# Antibody variants against nucleoside 2-deoxyribosyltransferase

Our target is nucleoside 2-deoxyribosyltransferase from the TACK group.

Target sequence: MKLIVCGPIAYGKIQEIKELQRILKEKGFEVIDQFQEKKVDYSSIEDFRGKKRLAEKIVRNDLKFIEKCDVVVAICDKPSFGTAMEIYYAKGLGKKVIVLNETAQRSPWPIAFADQIVKNKEELIKALLKLGS

Starting antibody Fv, numbered sequentially along each chain: VH: QVQLVQSGAEVKKPGSSVKVSCKASGGTSGNKIISWVRQAPGQGLEYLGWINLDFGFTKYNEKFKGRVTITADKSTSTAYMELSSLRSEDTAVYYCARMLLYILYAKEGDYWGQGTMVTVSS VL: DVVMTQSPLSLPVTLGQPASISCRSSQSLLYSKDNDGLYWFQQRPGQSPRRLIYKASNRDSGVPDRFSGSGSGTDFTLKISRVEAEDVGVYYCMQSVEEPYTFGQGTKLEIK

Co-folded model of the target and the binder:
Amino acid sequence: MKLIVCGPIAYGKIQEIKELQRILKEKGFEVIDQFQEKKVDYSSIEDFRGKKRLAEKIVRNDLKFIEKCDVVVAICDKPSFGTAMEIYYAKGLGKKVIVLNETAQRSPWPIAFADQIVKNKEELIKALLKLGS
Amino acid sequence: QVQLVQSGAEVKKPGSSVKVSCKASGGTSGNKIISWVRQAPGQGLEYLGWINLDFGFTKYNEKFKGRVTITADKSTSTAYMELSSLRSEDTAVYYCARMLLYILYAKEGDYWGQGTMVTVSS
Amino acid sequence: DVVMTQSPLSLPVTLGQPASISCRSSQSLLYSKDNDGLYWFQQRPGQSPRRLIYKASNRDSGVPDRFSGSGSGTDFTLKISRVEAEDVGVYYCMQSVEEPYTFGQGTKLEIK
């Protein structure tokens, strides 16, 4: 069962994704590390206007990681266009989506597409263990 | 339980097209992918492609690109496979299936339609 | 495309005797730890295919325990411990790791 952790990157939130990846790996889960397999750190880019070819390359590579996973773990406490599109793409491919919301969710979109919604990392780990058995 | 019912047998002339329907009923699985597979008389199974009934995403075997169109009507839970520019070698039984090959759904088993014989002859 | 090669293509068996069918892929089907994207199907005469084994070794519900799957990577085996008359048909392996999904040529099991 291959997991990918998706969430906001462009607002300095990449460290939350990396921390959750670490926690899940320590619990024995197989986690795709989309950041380790690419050399471009685009989290520091402040403005993608005028960088269309770079943006297309980044998006295409990120979508390829979604194609390779079994479960998307989506961190949805902050809005992210990329996370929302990755959820939709995963659902279209028949992948499982677990939405992690540690705070109130004002948007219906991640809720409507989620196969499961968990309120904290403990609930997330329990949900993943149940899926893996 | 899931049941897949296909449209009836068809006899077609070379150069024409055929559209086979597959109506899904029953089941509550979250995975709504319908696959299309064909089998020529006395031959093995050949994968054509799939559609997600909920999202309309499709994938095609490149061998059939340009001749196969897979569509769906979500309101009736019906998938369609259309094959154009028919040739005699397209004579086969055409199956729709929920093969549930995605690893997290695989334990739910598979479901196949009864098959639709398409005969292409002059 | 991933090429799936079955052996033998024809398998005459005496009732009550074991049968073994080999399937080899042109590339590894191991896609995660202990998970191979390899499936076995049975097609009885005049019927639609039916899945017997998922993920190389897991028997589907309602499949008799005389059927077992084994192997990993590129080499896989379907075994029938004691062949019964109802086992007559064609057996296919199929991979789901790379699109288009591909089947083996089929192995026709017959009673001698």
């Amino acid at each position: 069962m291959k997991l990918i952790v998706c969430g906001p990157i462009a607002y300095g939130k990449i460290q939350e994704i990396k921390e959750l990846q670490r926690i899940l790996k320590e619990k024995g889960f197989e986690v795709i590390d989309q950041f380790q397999e690419k050399k471009v750190d685009y989290s520091s880019i402040e403005d993608f206007r005028g960088k269309k070819r770079l943006a297309e390359k980044i998006v295409r590579n990120d979508l390829k990681f979604i194609e390779k996973c079994d479960v998307v773990v989506a961190i949805c406490d902050k809005p992210s266009f990329g996370t929302a599109m990755e959820i939709y793409y995963a659902k279209g491919l028949g992948k499982k989506v677990i939405v992690l919301n540690e705070t109130a969710q004002r948007s219906p979109w991640p809720i409507a597409f989620a196969d499961q919604i968990v309120k904290n990392k403990e609930e997330l780990i329990k949900a993943l263990l149940k899926l893996g058995s | 339980q899931v049941q897949l019912v296909q449209s009836g047998a068809e006899v077609k002339k070379p150069g024409s097209s055929v559209k086979v329907s597959c109506k899904a009923s029953g089941g509550t699985s979250g995975n709504k992918i319908i696959s299309w597979v064909r089998q020529a008389p006395g031959q093995g199974l050949e994968y054509l492609g799939w559609i997600n009934l909920d999202f309309g995403f499709t994938k095609y075997n490149e061998k059939f690109k340009g001749r196969v169109t897979i569509t769906a009507d979500k309101s009736t839970s019906t998938a369609y496979m259309e094959l154009s520019s028919l040739r005699s070698e397209d004579t086969a039984v055409y199956y729709c299936a929920r093969m549930l090959l995605y690893i997290l759904y695989a334990k739910e088993g598979d479901y196949w339609g009864q098959g639709t014989m398409v005969t292409v002859s002059s | 495309d991933v090429v799936m090669t079955q052996s033998p293509l024809s398998l005459p068996v005496t009732l009550g005797q074991p049968a073994s069918i080999s399937c080899r892929s042109s590339q590894s089907l191991l896609y995660s730890k202990d998970n191979d994207g390899l499936y076995w199907f049975q097609q009885r005469p005049g019927q639609s295919p039916r899945r017997l084994i998922y993920k190389a070794s897991n028997r589907d519900s309602g499949v008799p325990d005389r059927f077992s799957g084994s192997g990993s990577g590129t080499d896989f085996t379907l075994k029938i411990s004691r062949v019964e008359a109802e086992d007559v048909g064609v057996y296919y392996c199929m991979q789901s790791v790379e699109e288009p999904y591909t089947f083996g040529q089929g192995t026709k099991l017959e009673i001698k």

Every structure here, and every verdict on whether an edit helps binding, is computed rather than measured.

## VH F55I

Let's begin in CDR-H2, where VH F55I is predicted to be detrimental to binding. The phenylalanine rests against the target's Y88, K91, G92 and F113. Isoleucine keeps most of that patch but loses F113, and a new contact between VH L104 and target V71 does not make up for it. Both side chains are hydrophobic, so we might suspect shape: isoleucine branches right beside the backbone. The starting design remains our baseline, the best so far.

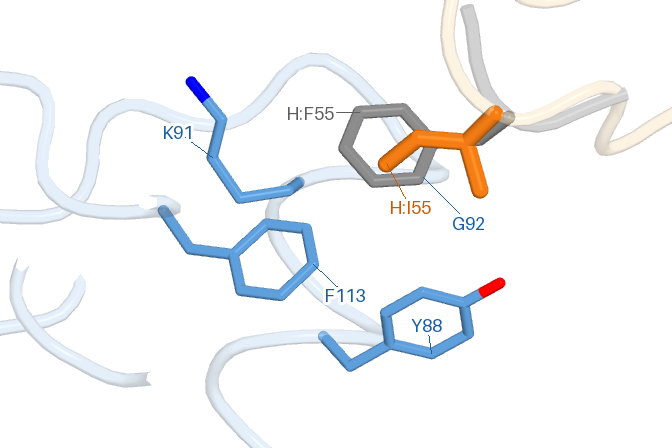
VH F55I beside target Y88, K91, G92 and F113, with the old side chain in gray, the new one in orange and target residues in blue. Only one of the repeated predictions is pictured each time, with dashes for its possible hydrogen bonds; the text follows the consensus of the predictions, so the two can differ.

## VH F55W and VH F57T

With VH F55W and VH F57T together, predicted affinity falls sharply. In the baseline, these phenylalanines share target Y88 and G92, and VH F57 also reaches Y89. The candidate has no reliable modelled placement, so we cannot read its contacts. Tryptophan may crowd the patch, or threonine may cover too little of it, but we cannot separate the two. We keep neither.

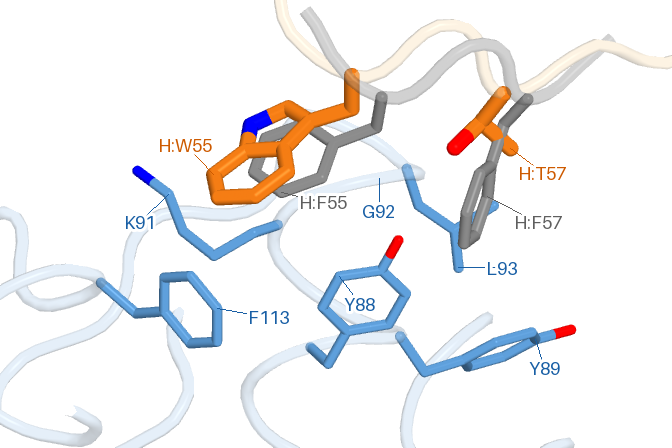
VH F55W and VH F57T with target Y88, Y89, K91, G92, L93 and F113.

## VH F55L and VH Y102F

Pairing VH F55L with VH Y102F leaves us a stronger predicted binder. Leucine touches the same target residues as phenylalanine, including the F113 that isoleucine misses, and nearby VH N52 now settles against target G92.

In CDR-H3, the tyrosine lies against target D70 and K95 and hydrogen-bonds to the backbone of D70 and K96. Its replacement holds no consistent contact in this model. So the contacts don't readily explain the gain, and neither edit can take sole credit. Both enter the baseline.

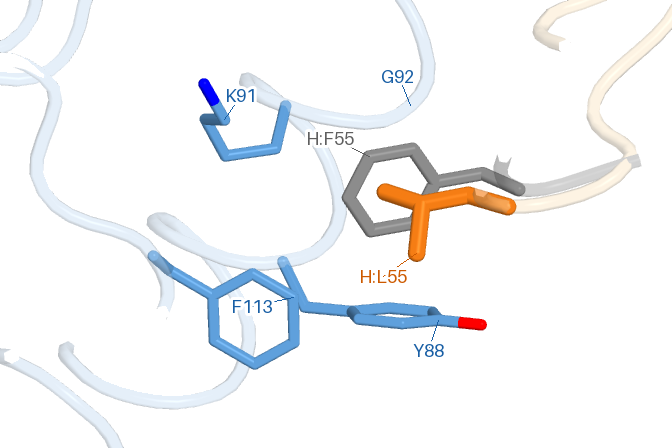
VH F55L with target Y88, K91, G92 and F113.

## VH N52L

What VH N52L does to predicted binding, relative to the baseline, is reduce it greatly. Asparagine hydrogen-bonds to the backbone of target K91 and G92, near the end of a helix, where carbonyls often lack partners. Leucine is similar in size but cannot make those bonds, which plausibly explains why the antibody's placement becomes uncertain. Asparagine stays.

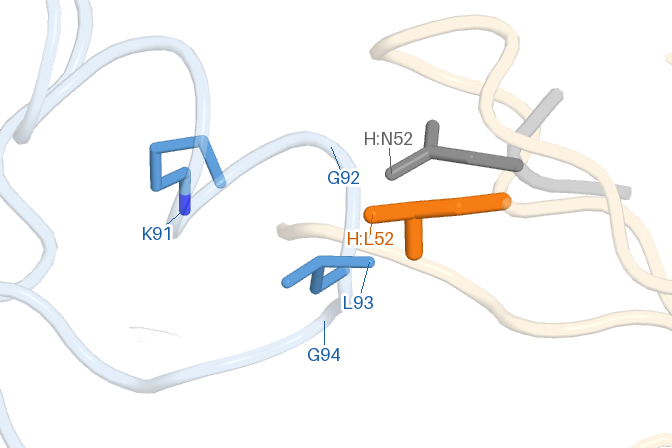
VH N52L, laid onto the baseline's pose, with target K91, G92, L93 and G94.

## VH G30K

Over in CDR-H1, VH G30K likely leaves complex formation about where it is. Glycine makes no lasting contact, and lysine brings its positive charge close to the target's K96. You might expect repulsion to cost something, but perhaps this flexible side chain can turn toward solvent. The baseline is unchanged.

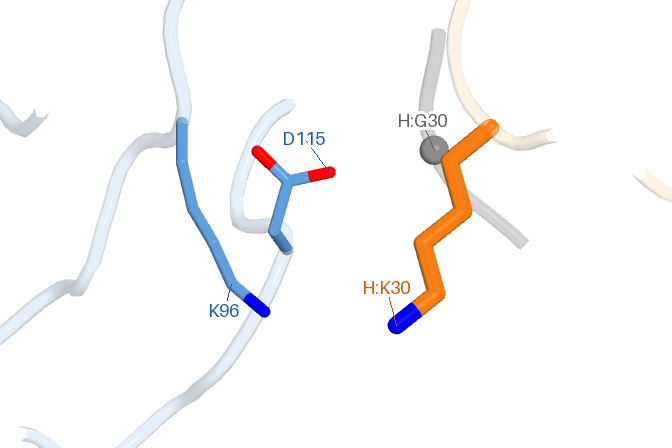
VH G30K with target K96 and D115.

## VH L55H

Applied to this binder, VH L55H is predicted to be highly detrimental. Leucine sits against target Y88, K91, G92 and F113, whereas histidine yields no dependable arrangement of the complex. Those aromatic rings and the lysine's hydrocarbon stem offer a largely nonpolar surface, probably a poor home for a polar imidazole. We retain leucine.

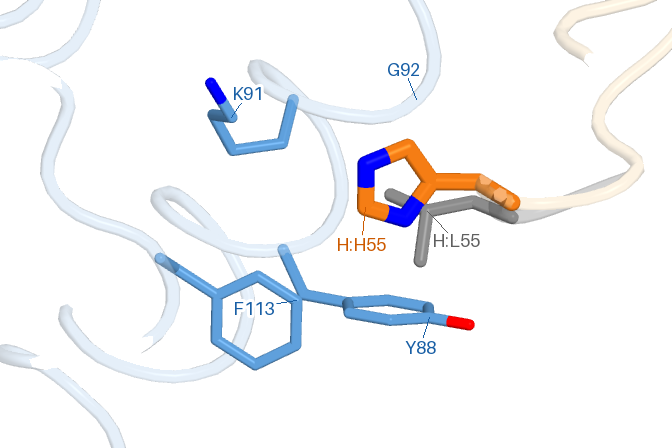
VH L55H with target Y88, K91, G92 and F113.

## VH N52F and VL K33L

Now we modify both chains, through VH N52F and VL K33L, and computed affinity drops steeply. In the baseline, VH N52 bonds to the backbone of target K91 and G92, while VL K33 only grazes target E30. The candidate's own contacts are too uncertain to interpret. Since VH N52L also fares badly, losing the amide is a reasonable suspect, though the VL edit may contribute. Both are set aside.

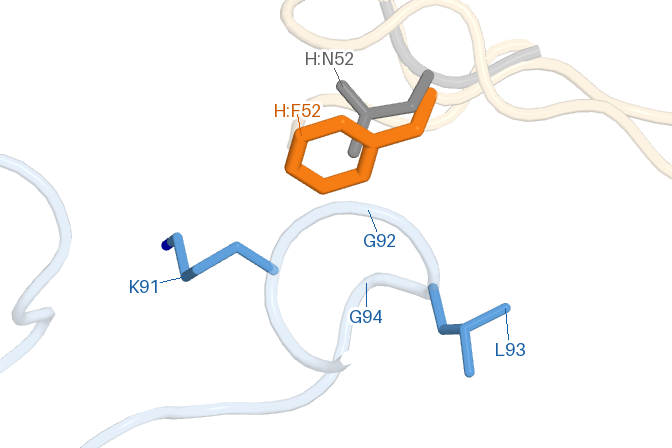
VH N52F, superimposed on the baseline's pose, with target K91, G92, L93 and G94.

## VH F57I

VH F57I leaves the antibody a much weaker binder in the prediction. Phenylalanine lies along the target helix at Y88, Y89 and G92, and with isoleucine no convincing binding position emerges. Hydrophobicity alone seems insufficient here. A broad, flat ring may cover those tyrosines in a way that short, branched side chains cannot, which would also fit the earlier threonine candidate. Phenylalanine remains.

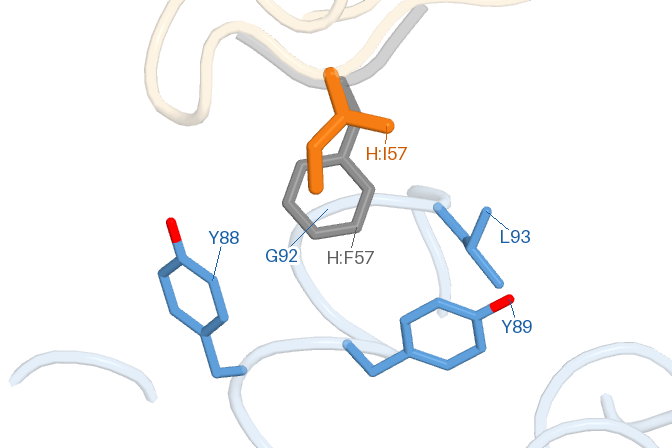
VH F57I, laid onto the baseline's pose, with target Y88, Y89, G92 and L93.

## VH G30H and VL S32Q

What do VH G30H and VL S32Q do to predicted binding? Essentially nothing. Histidine, like the glycine it replaces, finds no regular partner on the target. In CDR-L1, serine just brushes target M1, K2 and E30, while glutamine leans on M1 and K2 and hydrogen-bonds to the M1 backbone. Notice that a richer set of contacts need not make a better candidate. Neither edit is carried forward.

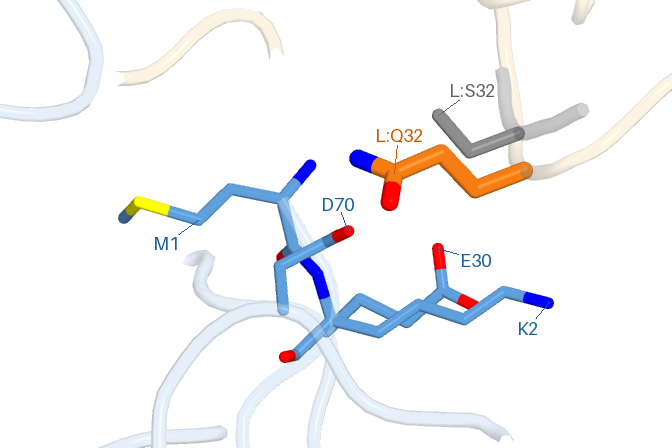
VL S32Q with target M1, K2, E30 and D70.

## VH I33P and VH L104R

Combining VH I33P with VH L104R likely disfavors complex formation, and by a wide margin. The baseline's isoleucine touches target G94, and its leucine nestles among target M1, D70, V71 and K96. The candidate cannot be placed with any assurance. Proline could distort CDR-H1, and arginine could be too long or sit badly beside target K96, even with acidic D70 nearby. Either might be responsible, and we drop both.

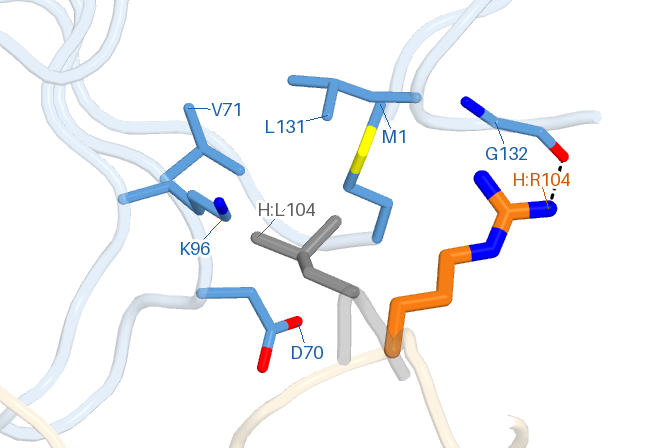
VH L104R with target M1, D70, V71, K96, L131 and G132.

## VH I33H and VL Y31R

Applied together, VH I33H and VL Y31R are predicted to harm binding severely. Again the isoleucine against target G94 is replaced. The tyrosine, meanwhile, rests on target D70 and hydrogen-bonds to it, while its backbone bonds to target K2. Arginine might seem a natural partner for an aspartate, but we get no trustworthy structure in which to look for that pairing, and we cannot assign the loss to one edit. The baseline stands.

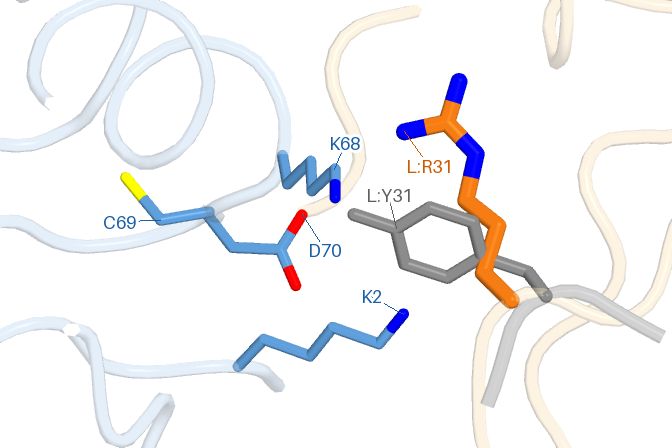
VL Y31R with target K2, K68, C69 and D70.

## VL Y31H

Through VL Y31H alone, modelled affinity rises. Histidine preserves the backbone hydrogen bond to target K2, still touches and hydrogen-bonds to D70, and adds packing against K2. A compact polar ring may simply fit better between these charged target residues. Compare VH position 55, where histidine faces a more hydrophobic patch and fares poorly. This candidate becomes the baseline.

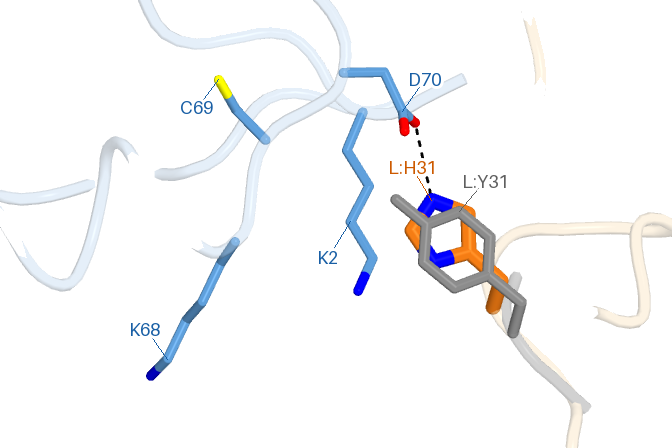
VL Y31H with target K2, K68, C69 and D70.

## VH L104V

VH L104V gives us a binder that is expected to be stronger. Valine keeps leucine's contacts with target M1 and K96 but gives up D70 and V71.

Now look at the rest of the interface. VH I103 picks up target M1, VH K107 hydrogen-bonds to the backbone of target S133, and VH I33 regains its contact with target G94, although VL H31 stops packing against target K2. The smaller side chain may let CDR-H3 settle differently. We carry valine forward.

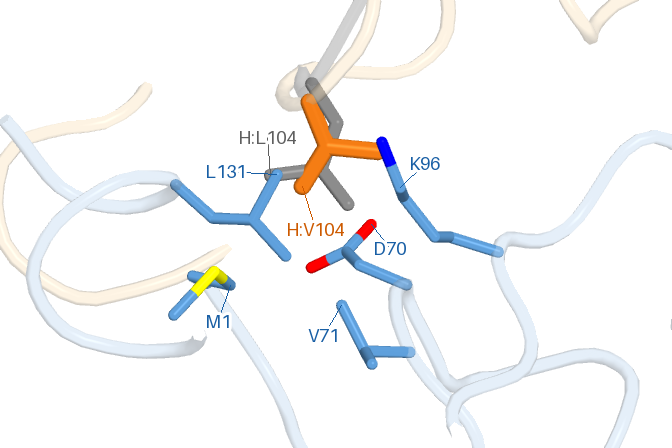
VH L104V with target M1, D70, V71, K96 and L131.

## VH F102L

What VH F102L does, relative to the baseline, is improve predicted binding. In the current baseline, phenylalanine has come to rest against target K95, and leucine does the same. Elsewhere, VL H31 loses its packing against target D70. These contacts don't account for the improvement, but the result suggests that the position needs no aromatic ring. We keep leucine.

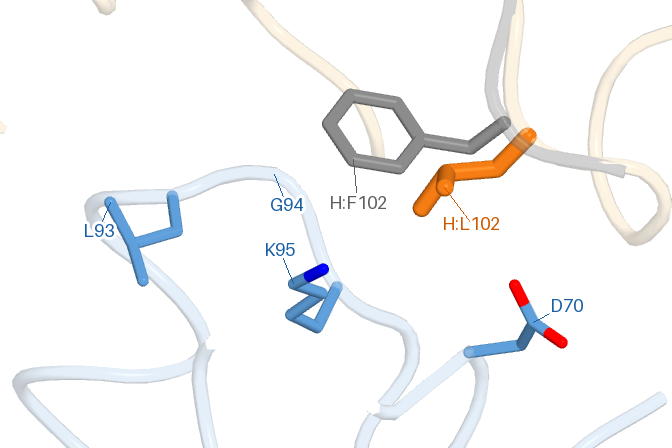
VH F102L with target D70, L93, G94 and K95.

## VH F55L, VH Y102L, VH L104V and VL Y31H

These net edits give us the best design overall, predicted to bind far better than the start, with a confidently modelled interface.

Final sequence: VH: QVQLVQSGAEVKKPGSSVKVSCKASGGTSGNKIISWVRQAPGQGLEYLGWINLDLGFTKYNEKFKGRVTITADKSTSTAYMELSSLRSEDTAVYYCARMLLLIVYAKEGDYWGQGTMVTVSS VL: DVVMTQSPLSLPVTLGQPASISCRSSQSLLHSKDNDGLYWFQQRPGQSPRRLIYKASNRDSGVPDRFSGSGSGTDFTLKISRVEAEDVGVYYCMQSVEEPYTFGQGTKLEIK

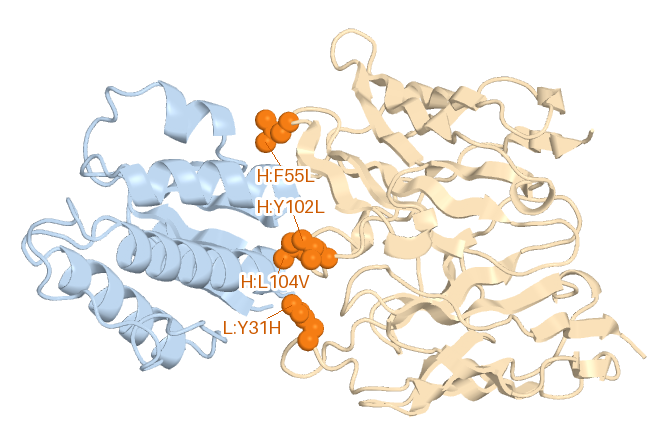
The whole final complex, with the target in pale blue, the binder in pale orange and the side chains that differ from the start as orange spheres.

So what does this target want? Around its helix from Y88 to L93, the predictions favor nonpolar packing with a precise polar anchor. VH W50 covers target L93, the VH F57 ring meets Y88 and Y89, VH L55 reaches across to F113, and the VH N52 amide bonds to the target backbone. Next door, VH N31 and VH I33 engage target G94.

In CDR-H3, they favor modest aliphatic side chains: VH L102 against target K95, and VH V104 against M1 and K96, flanked by VH I103 and VH Y105. In CDR-L1, they favor a small polar ring, VL H31, hydrogen-bonding to target D70 while its backbone holds K2.

The predictions argue against hydrophobic replacements for VH N52, isoleucine or histidine at VH 55, and removing the ring at VH 57. Arginine at VH 104 or VL 31, and proline or histidine at VH 33, also deserve caution, though we see them only in paired edits. VH position 30 appears to offer little either way.